# Mutations in a nanobody against a small, acid-soluble spore protein

The target is an alpha/beta-type small, acid-soluble spore protein from Bacillota.

Target sequence: MSKSSKKAKPPSARDLMKMEIAAELGLAEKVKELGWAGLSAQEAGIIGGKMSQRLRQQGRANSNTRKQG

Starting nanobody, numbered sequentially along the chain: QVQLVESGGGLVQAGGSLRLSCAASGFTSSRRSIYWYRQAPGKEREWVAAIFSKGGVTEYADSVKGRFTISRDNAKNTVYLQMNSLKPEDTAVYYCYVWFGREYWGQGTQVTVSA

Computed backbone of the complex, before any changes:
């Protein structure tokens, strides 16, 4: 999980987008219970790909190849 | 066309409760994550709560956790924010928000909490 639920600052727009995408894939409960590290490599990869697609839709030209699962 | 309309704001004494409604049209709200934000005078808009698509997963800002509850009535295509134990610092215009190909915001509903 890239951000803890117990923090002094609000989650970023990116953090909320990541959970939104996970929920669309039916993974929100799994993330809530097990954290982001509980997802398989395939699940994490799908989420990363969909985040990149969303960012391109927002006009970001960078094909950001975020190094992560 | 996608539209969000907030209602239920008003004036309430500290310690009181209000329930806000966010009526969605042009999309099925249960298939999307819906967010509440608020903006107090002179402050930046801040995230308050989220209800994520498909299940019942919710998240809350620390400042409202335990006092506010977000919920969804799929038959009415409406998301609610139940606000209990209200404090003067909860005074703000409350907005609902959805991403559906682009961002959509409602017009906002004023909540004023008097001491």
């Amino acid at each position: 999980m890239s951000k803890s639920s117990k923090k002094a600052k609000p989650p970023s727009a990116r953090d909320l987008m990541k959970m939104e995408i996970a929920a669309e894939l039916g993974l929100a409960e799994k993330v809530k219970e097990l954290g982001w590290a509980g997802l398989s490599a395939q699940e994490a990869g799908i989420i990363g790909g969909k985040m990149s697609q969303r960012l391109r839709q927002q006009g970001r030209a960078n094909s950001n190849t975020r190094k992560q699962g | 066309q996608v539209q969000l309309v907030e209602s239920g704001g008003g004036l309430v004494q500290a310690g009181g409760s209000l329930r806000l409604s966010c009526a969605a049209s042009g999309f099925t709200s249960s298939r999307r994550s819906i967010y509440w934000y608020r903006q107090a005078p002179g402050k930046e808009r801040e995230w308050v709560a989220a209800i994520f698509s498909k299940g019942g997963v919710t998240e809350y800002a620390d400042s409202v956790k335990g006092r506010f509850t977000i919920s969804r009535d799929n038959a009415k295509n409406t998301v609610y924010l139940q606000m209990n134990s209200l404090k003067p610092e909860d005074t703000a215009v409350y907005y609902c928000y959805v991403w559906f190909g682009r961002e959509y915001w409602g017009q906002g509903t004023q909540v004023t909490v008097s001491a």

All structures and outcomes here come from computational predictions, and none has been measured.

## R31S/S33T/F100R

For the R31S/S33T/F100R variant, predicted binding is better than for the starting design, and it becomes the incumbent. Binder T33 rests against target E20 as serine did, with an added methyl group, while positions 31 and 100 make no lasting contact before or after. Binder Y35 loses a hydrogen bond to the backbone of target L16, so the contacts do not readily explain the gain.

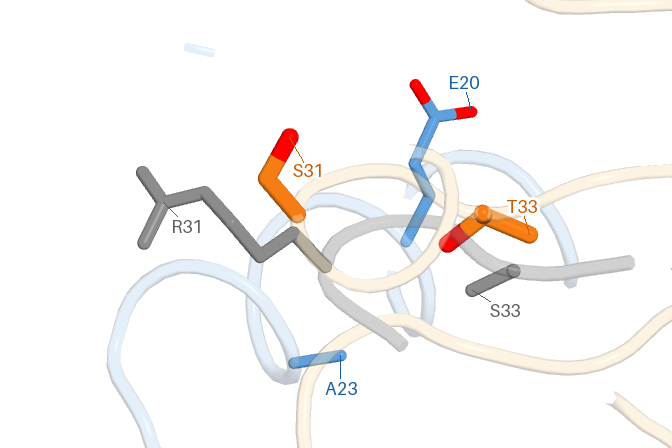
S33T and R31S, with old side chains in gray, new ones in orange and target E20 and A23 in blue. Here and below, any dashes link polar atoms that lie close in one sampled model; the text goes by what most predictions agree on, which may be fewer bonds.

## Y35V/K54D/Y97I

The Y35V/K54D/Y97I variant is expected to bind far worse than the incumbent. It cannot be placed reliably on the target. Binder Y35 lies against target L16 and E20 and hydrogen-bonds to E20, which a valine side chain cannot do. K54D also brings negative charge toward an acidic surface, and either change could contribute.

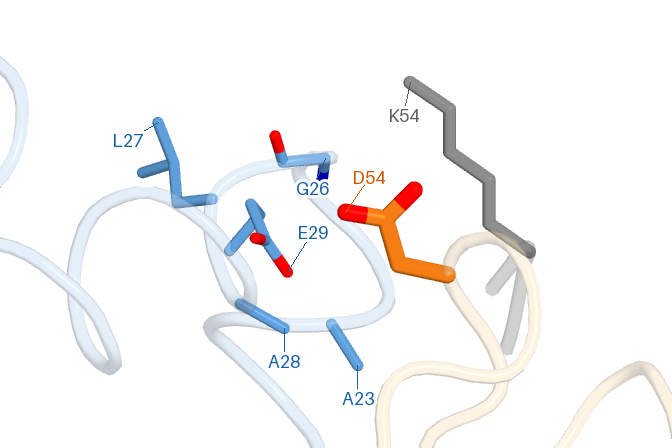
K54D with target A23, G26, L27, A28 and E29.

## K54N/W99H

When introduced into the incumbent, K54N/W99H greatly impairs predicted binding. Binder K54 only grazes target A23 and G26, whereas W99 spreads its large ring across target R54, Q57 and Q58. No dependable bound structure emerges for the candidate, which leaves the cause unresolved.

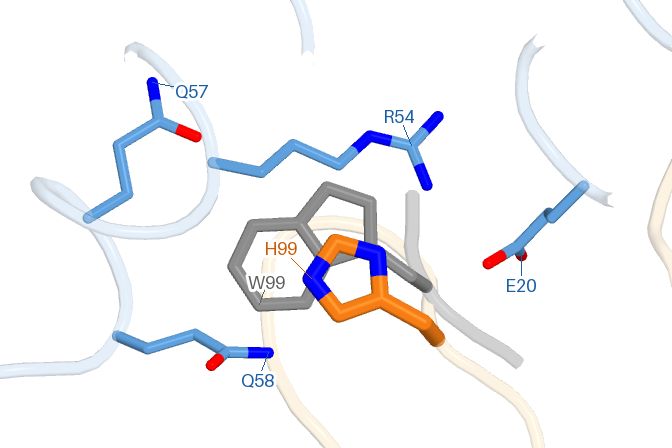
W99H with target E20, R54, Q57 and Q58.

## F52W/V57I

The computed effect of F52W/V57I on binding, judged against the incumbent, is a large reduction. In the binder's CDR2, F52 sits on target M19, E20 and A23, and V57 on target A28 and E29. Both replacements are hydrophobic but larger, so crowding is plausible, although the candidate's placement is too uncertain to show it.

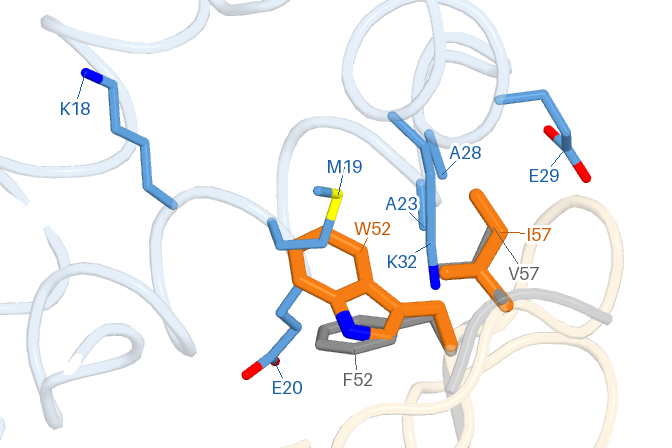
F52W and V57I overlaid on the earlier pose, with target M19, E20, A23, A28 and E29.

## Y35L/V57F

Y35L/V57F, when placed in the incumbent, is predicted to be strongly unfavorable to binding. The nanobody finds no convincing orientation. Leucine lacks the hydroxyl that binder Y35 offers target E20, and phenylalanine may be too bulky for the valine's place beside target A28 and E29.

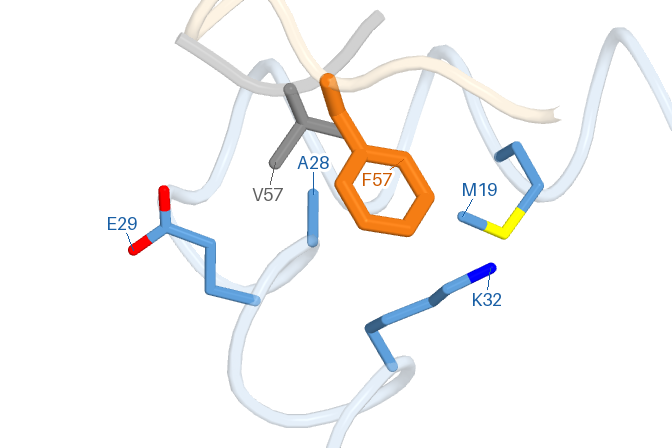
V57F with target M19, A28, E29 and K32.

## T58E/Y97I/G101P

Predicted binding places T58E/Y97I/G101P below the incumbent. Binder positions 58 and 97 lose faint contacts with target K32 and Q58, respectively, and position 101 stays out of contact. The nanobody also shifts: R32 loses its salt bridge to target E24, S53 its hydrogen bond to that residue's backbone, and W99 its packing against target R54. Binder R100 now meets that arginine, bringing like charges together. The cost may therefore be largely indirect.

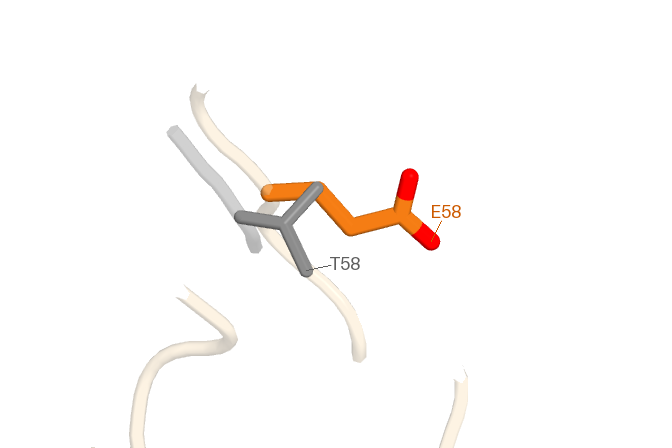
T58E, with no target residue near enough to draw.

## F52L/T58A

For the F52L/T58A variant, modelled binding is far worse than for the incumbent. Its position on the target is uncertain. Binder T58 only brushes target K32, so losing the F52 ring over target M19, E20 and A23 is the likelier cause, though the two mutations are not separated.

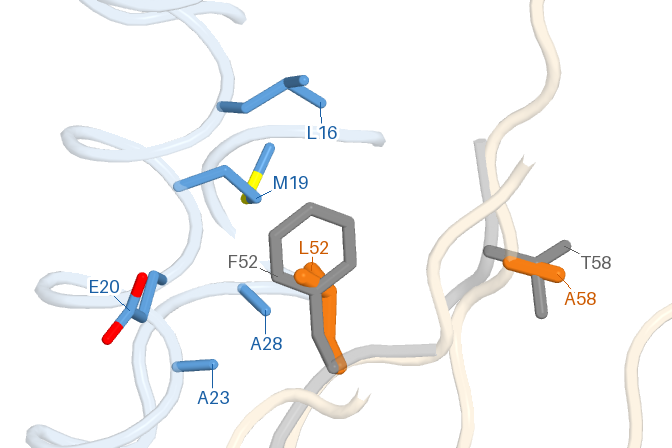
F52L and T58A overlaid on the earlier pose, with target L16, M19, E20, A23 and A28.

## R32Y/Y35F/G56L/G101A

The R32Y/Y35F/G56L/G101A variant is predicted to bind far worse than the incumbent. No reliable complex is obtained. The binder gives up the R32 charge that pairs with target E24 and the Y35 hydroxyl that bonds to target E20. Replacing two glycines, of which only G56 skims the target, may also constrain the loops.

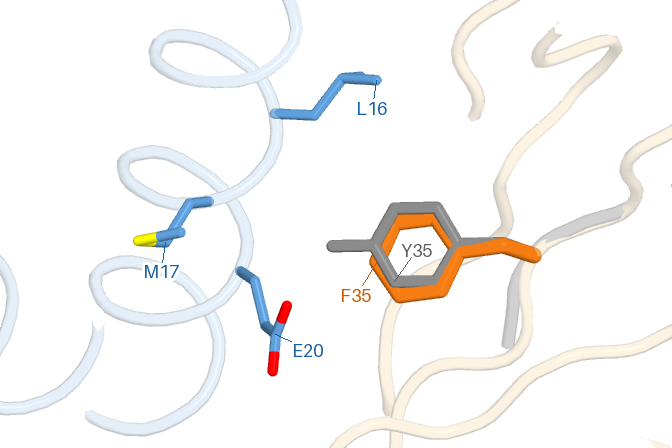
Y35F overlaid on the earlier pose, with target L16, M17 and E20.

## S53A/K54N/W99H/E103Q

When introduced into the incumbent, S53A/K54N/W99H/E103Q improves predicted binding, and all four mutations are carried forward. Binder A53 trades serine's hydrogen bond to the backbone of target E24 for packing against A23 and E24. Binder N54 turns a marginal contact into a hydrogen bond to the backbone of target A23. In CDR3, H99 retains only target R54 from the tryptophan's contacts, and position 103 remains unengaged.

Since K54N/W99H alone fares far worse, S53A, E103Q or both must account for the reversal. Alanine may let CDR2 settle against the helix so that the neighboring asparagine can bond.

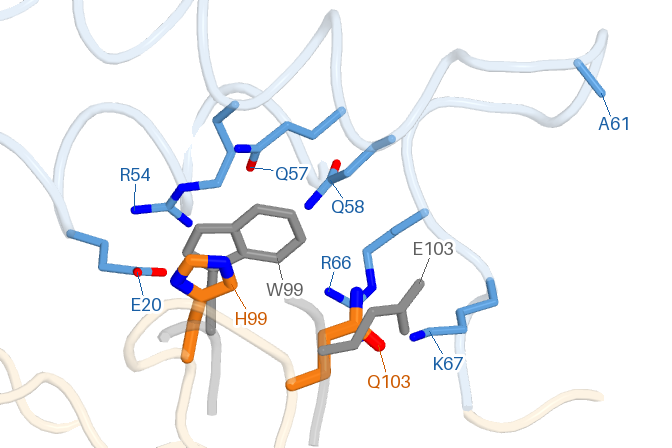
W99H and E103Q, with target residues including E20, R54, Q57 and Q58.

## G55N/Y97M

The effect of G55N/Y97M on predicted binding, judged against the new incumbent, is a large reduction. Binder position 55 still just reaches target E29, and position 97 has no stable contact in either form. Binder V57 loses its packing against target E29, a small change that hardly explains so large a drop.

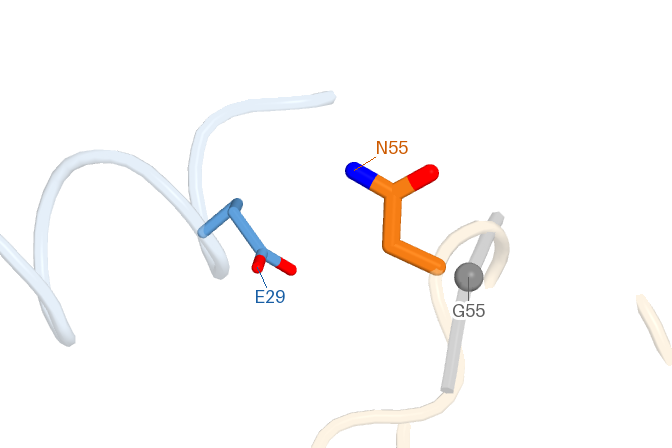
G55N with target E29.

## R32P/T33S/A53S/N54K

In the predictions, R32P/T33S/A53S/N54K is strongly unfavorable to binding relative to the incumbent. Proline removes the salt bridge to target E24, and the two serines make only glancing contacts where binder T33 and A53 were packed. The nanobody shifts, and its H99 leaves target R54. New hydrogen bonds, from binder K54 to the backbone of target E24 and from the backbone of binder T58 to target K32, apparently do not compensate.

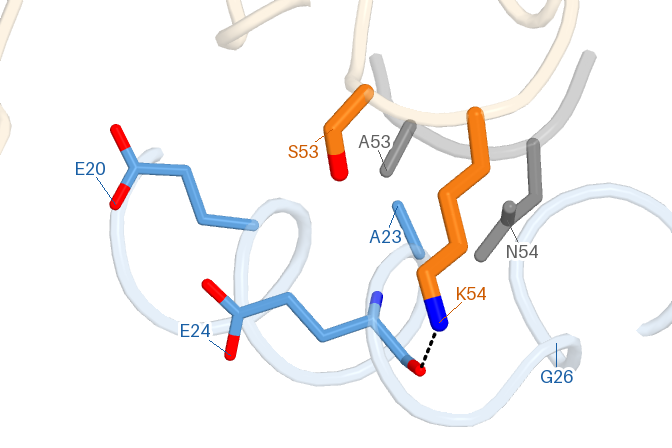
N54K and A53S with target E20, A23, E24 and G26.

## A53L/Y97H

Computed binding puts A53L/Y97H far below the incumbent. No clear binding mode emerges. Binder A53 fits against target A23 and E24, where leucine may simply be too large. Binder Y97 has no persistent target contact, but its replacement could act indirectly.

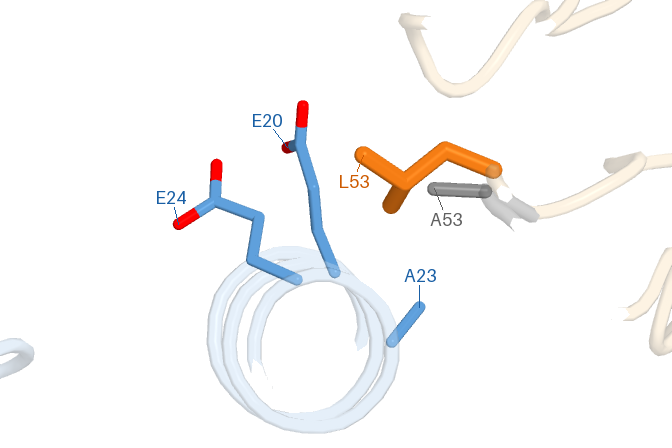
A53L with target E20, A23 and E24.

## S29D/T33A/I34F/H99W

For the S29D/T33A/I34F/H99W variant, expected binding is far worse than for the incumbent. The complex is poorly defined. T33A trims a side chain that rests on target E20, and H99W enlarges one on target R54. Binder S29 and I34 lack stable target contacts, although a phenylalanine at 34 could disturb the nanobody's own packing.

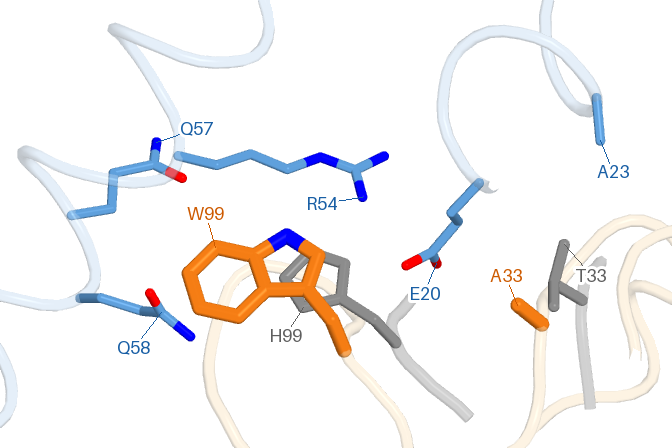
H99W and T33A with target E20, A23, R54, Q57 and Q58.

## T33S/A53S/H99W/Q103E

The T33S/A53S/H99W/Q103E variant is modelled as binding far worse than the incumbent. Although each mutation restores a starting residue, the candidate has no trustworthy placement. The serines may weaken packing against target E20, A23 and E24, but their effect cannot be separated from the CDR3 changes.

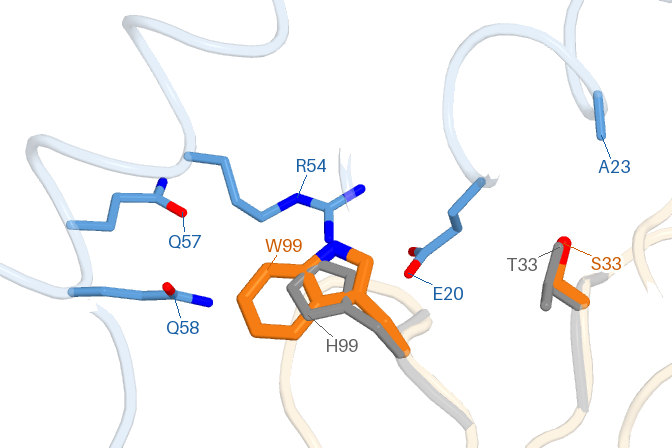
H99W and T33S overlaid on the earlier pose, with target E20, A23, R54, Q57 and Q58.

## S31R/T33S/A53S/N54K

When introduced into the incumbent, S31R/T33S/A53S/N54K severely impairs predicted binding. Binder position 31 loses a faint contact with target E24, while S33 still lies against target E20. Binder S53 only skims target A23 and E24, and the hydrogen bond from position 54 moves from the backbone of A23 to that of E24. This suggests again that A53 and N54 work together, without isolating them.

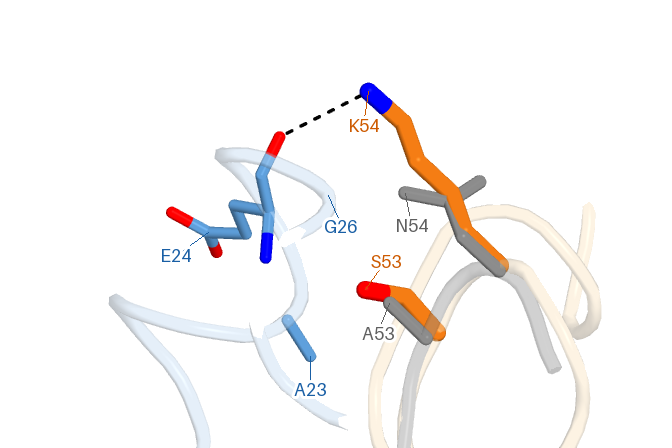
N54K and A53S with target A23, E24 and G26.

## Y35F/F52Y/N54W

The modelled effect of Y35F/F52Y/N54W on binding is a large reduction from the incumbent. The candidate's orientation is unresolved. It removes the hydroxyl bonded to target E20, adds one to the ring lying on target M19 and A23, and replaces the amide bonded to the A23 backbone with a bulky indole. Any of these could be responsible.

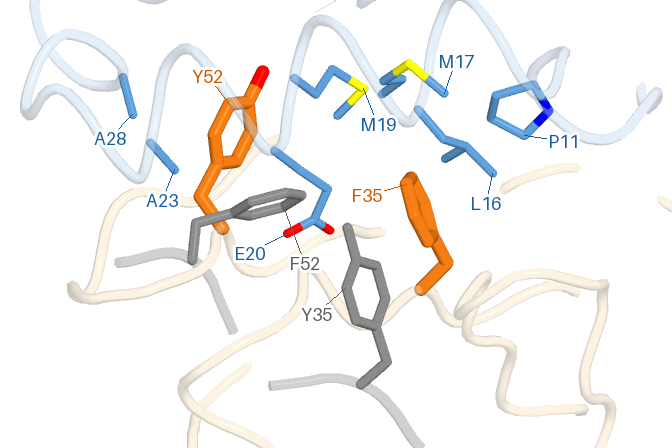
F52Y and Y35F, with target residues including L16, M19, E20 and A23.

## G55S/G56T

G55S/G56T, when placed in the incumbent, is predicted to favor binding, and both mutations are kept. The two binder glycines scarcely reach target E29. Now S55 packs against it, and T56 hydrogen-bonds to it through both backbone and side chain. Small hydrogen-bond donors suit a carboxylate, which probably explains the pair's gain.

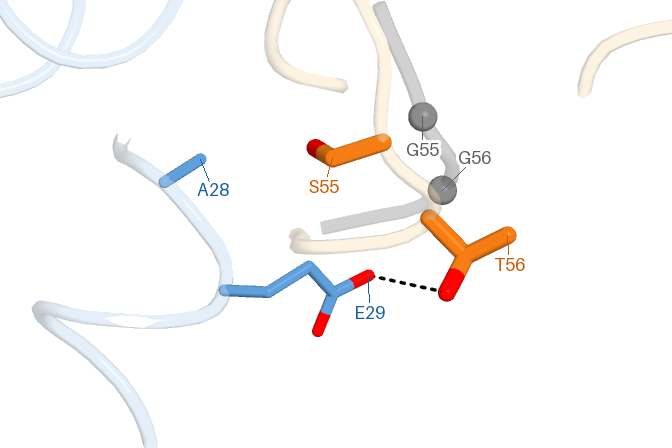
G55S and G56T with target A28 and E29.

## A53S/H99W

Predicted binding places A53S/H99W below the new incumbent. Binder W99 adds target Q57 and Q58 to the contact with R54, but binder S53 sits only loosely on the helix, and N54 loses its hydrogen bond to the backbone of target A23. The broader CDR3 contact seems not to make up for a poorer CDR2 fit.

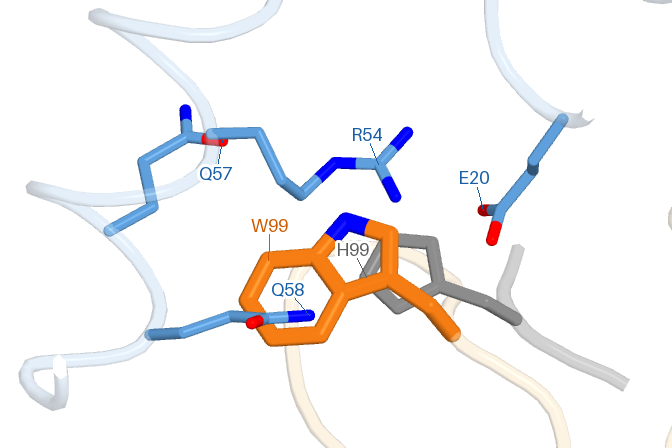
H99W with target E20, R54, Q57 and Q58.

## S31T/R32K/T33I/V57Y

For the S31T/R32K/T33I/V57Y variant, computed binding is far worse than for the incumbent. No credible bound arrangement is found. Lysine keeps the charge but not the geometry of the arginine paired with target E24, which binder S31 also brushes. Isoleucine adds bulk against target E20, and tyrosine may overfill the valine's site on target A28, E29 and K32.

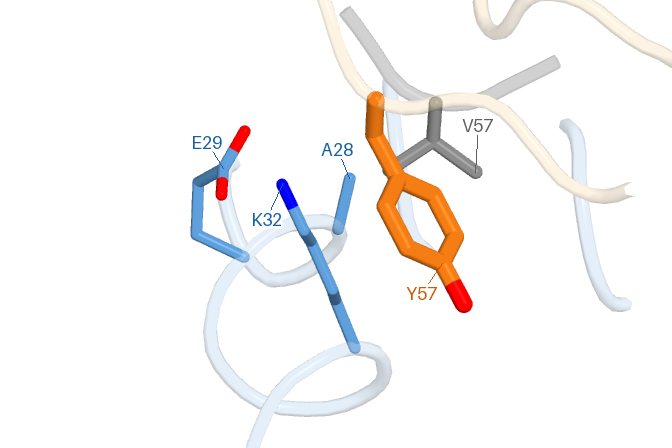
V57Y with target A28, E29 and K32.

## The resulting design and the target's preferences

The best design is the G55S/G56T candidate, which carries R31S/S33T/S53A/K54N/G55S/G56T/W99H/F100R/E103Q. It is predicted to bind far better than the starting nanobody, through a confidently modelled interface.

Final sequence: QVQLVESGGGLVQAGGSLRLSCAASGFTSSSRTIYWYRQAPGKEREWVAAIFANSTVTEYADSVKGRFTISRDNAKNTVYLQMNSLKPEDTAVYYCYVHRGRQYWGQGTQVTVSA

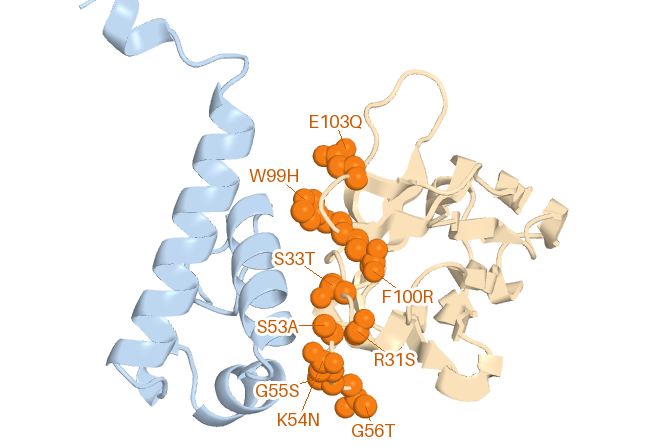
The final complex, with the target in pale blue, the binder in pale orange and side chains that differ from the start as orange spheres.

The predictions favor a binder that fits closely along the target's helical surface from L16 to K32 and supplies partners for its glutamates. On the binder, this means an arginine at 32 for target E24, a tyrosine at 35 and a threonine at 33 for target E20, and small hydroxyl-bearing residues at 55 and 56 for target E29. Packing comes from a phenylalanine at 52, an alanine at 53 and a valine at 57, while an asparagine at 54 bonds to the target backbone. At the edges, binder H99 meets target R54, and the unvaried framework residues W47 and D62 cover target P10, P11 and L16.

The predictions disfavor candidates that replace binder R32, Y35 or F52, enlarge V57, or exchange A53 for serine or leucine, even when the substitution looks conservative. Because every mutation is tested alongside others, these preferences are inferences, and they depend on context: N54 and H99 are favored only in designs that also carry A53 and Q103.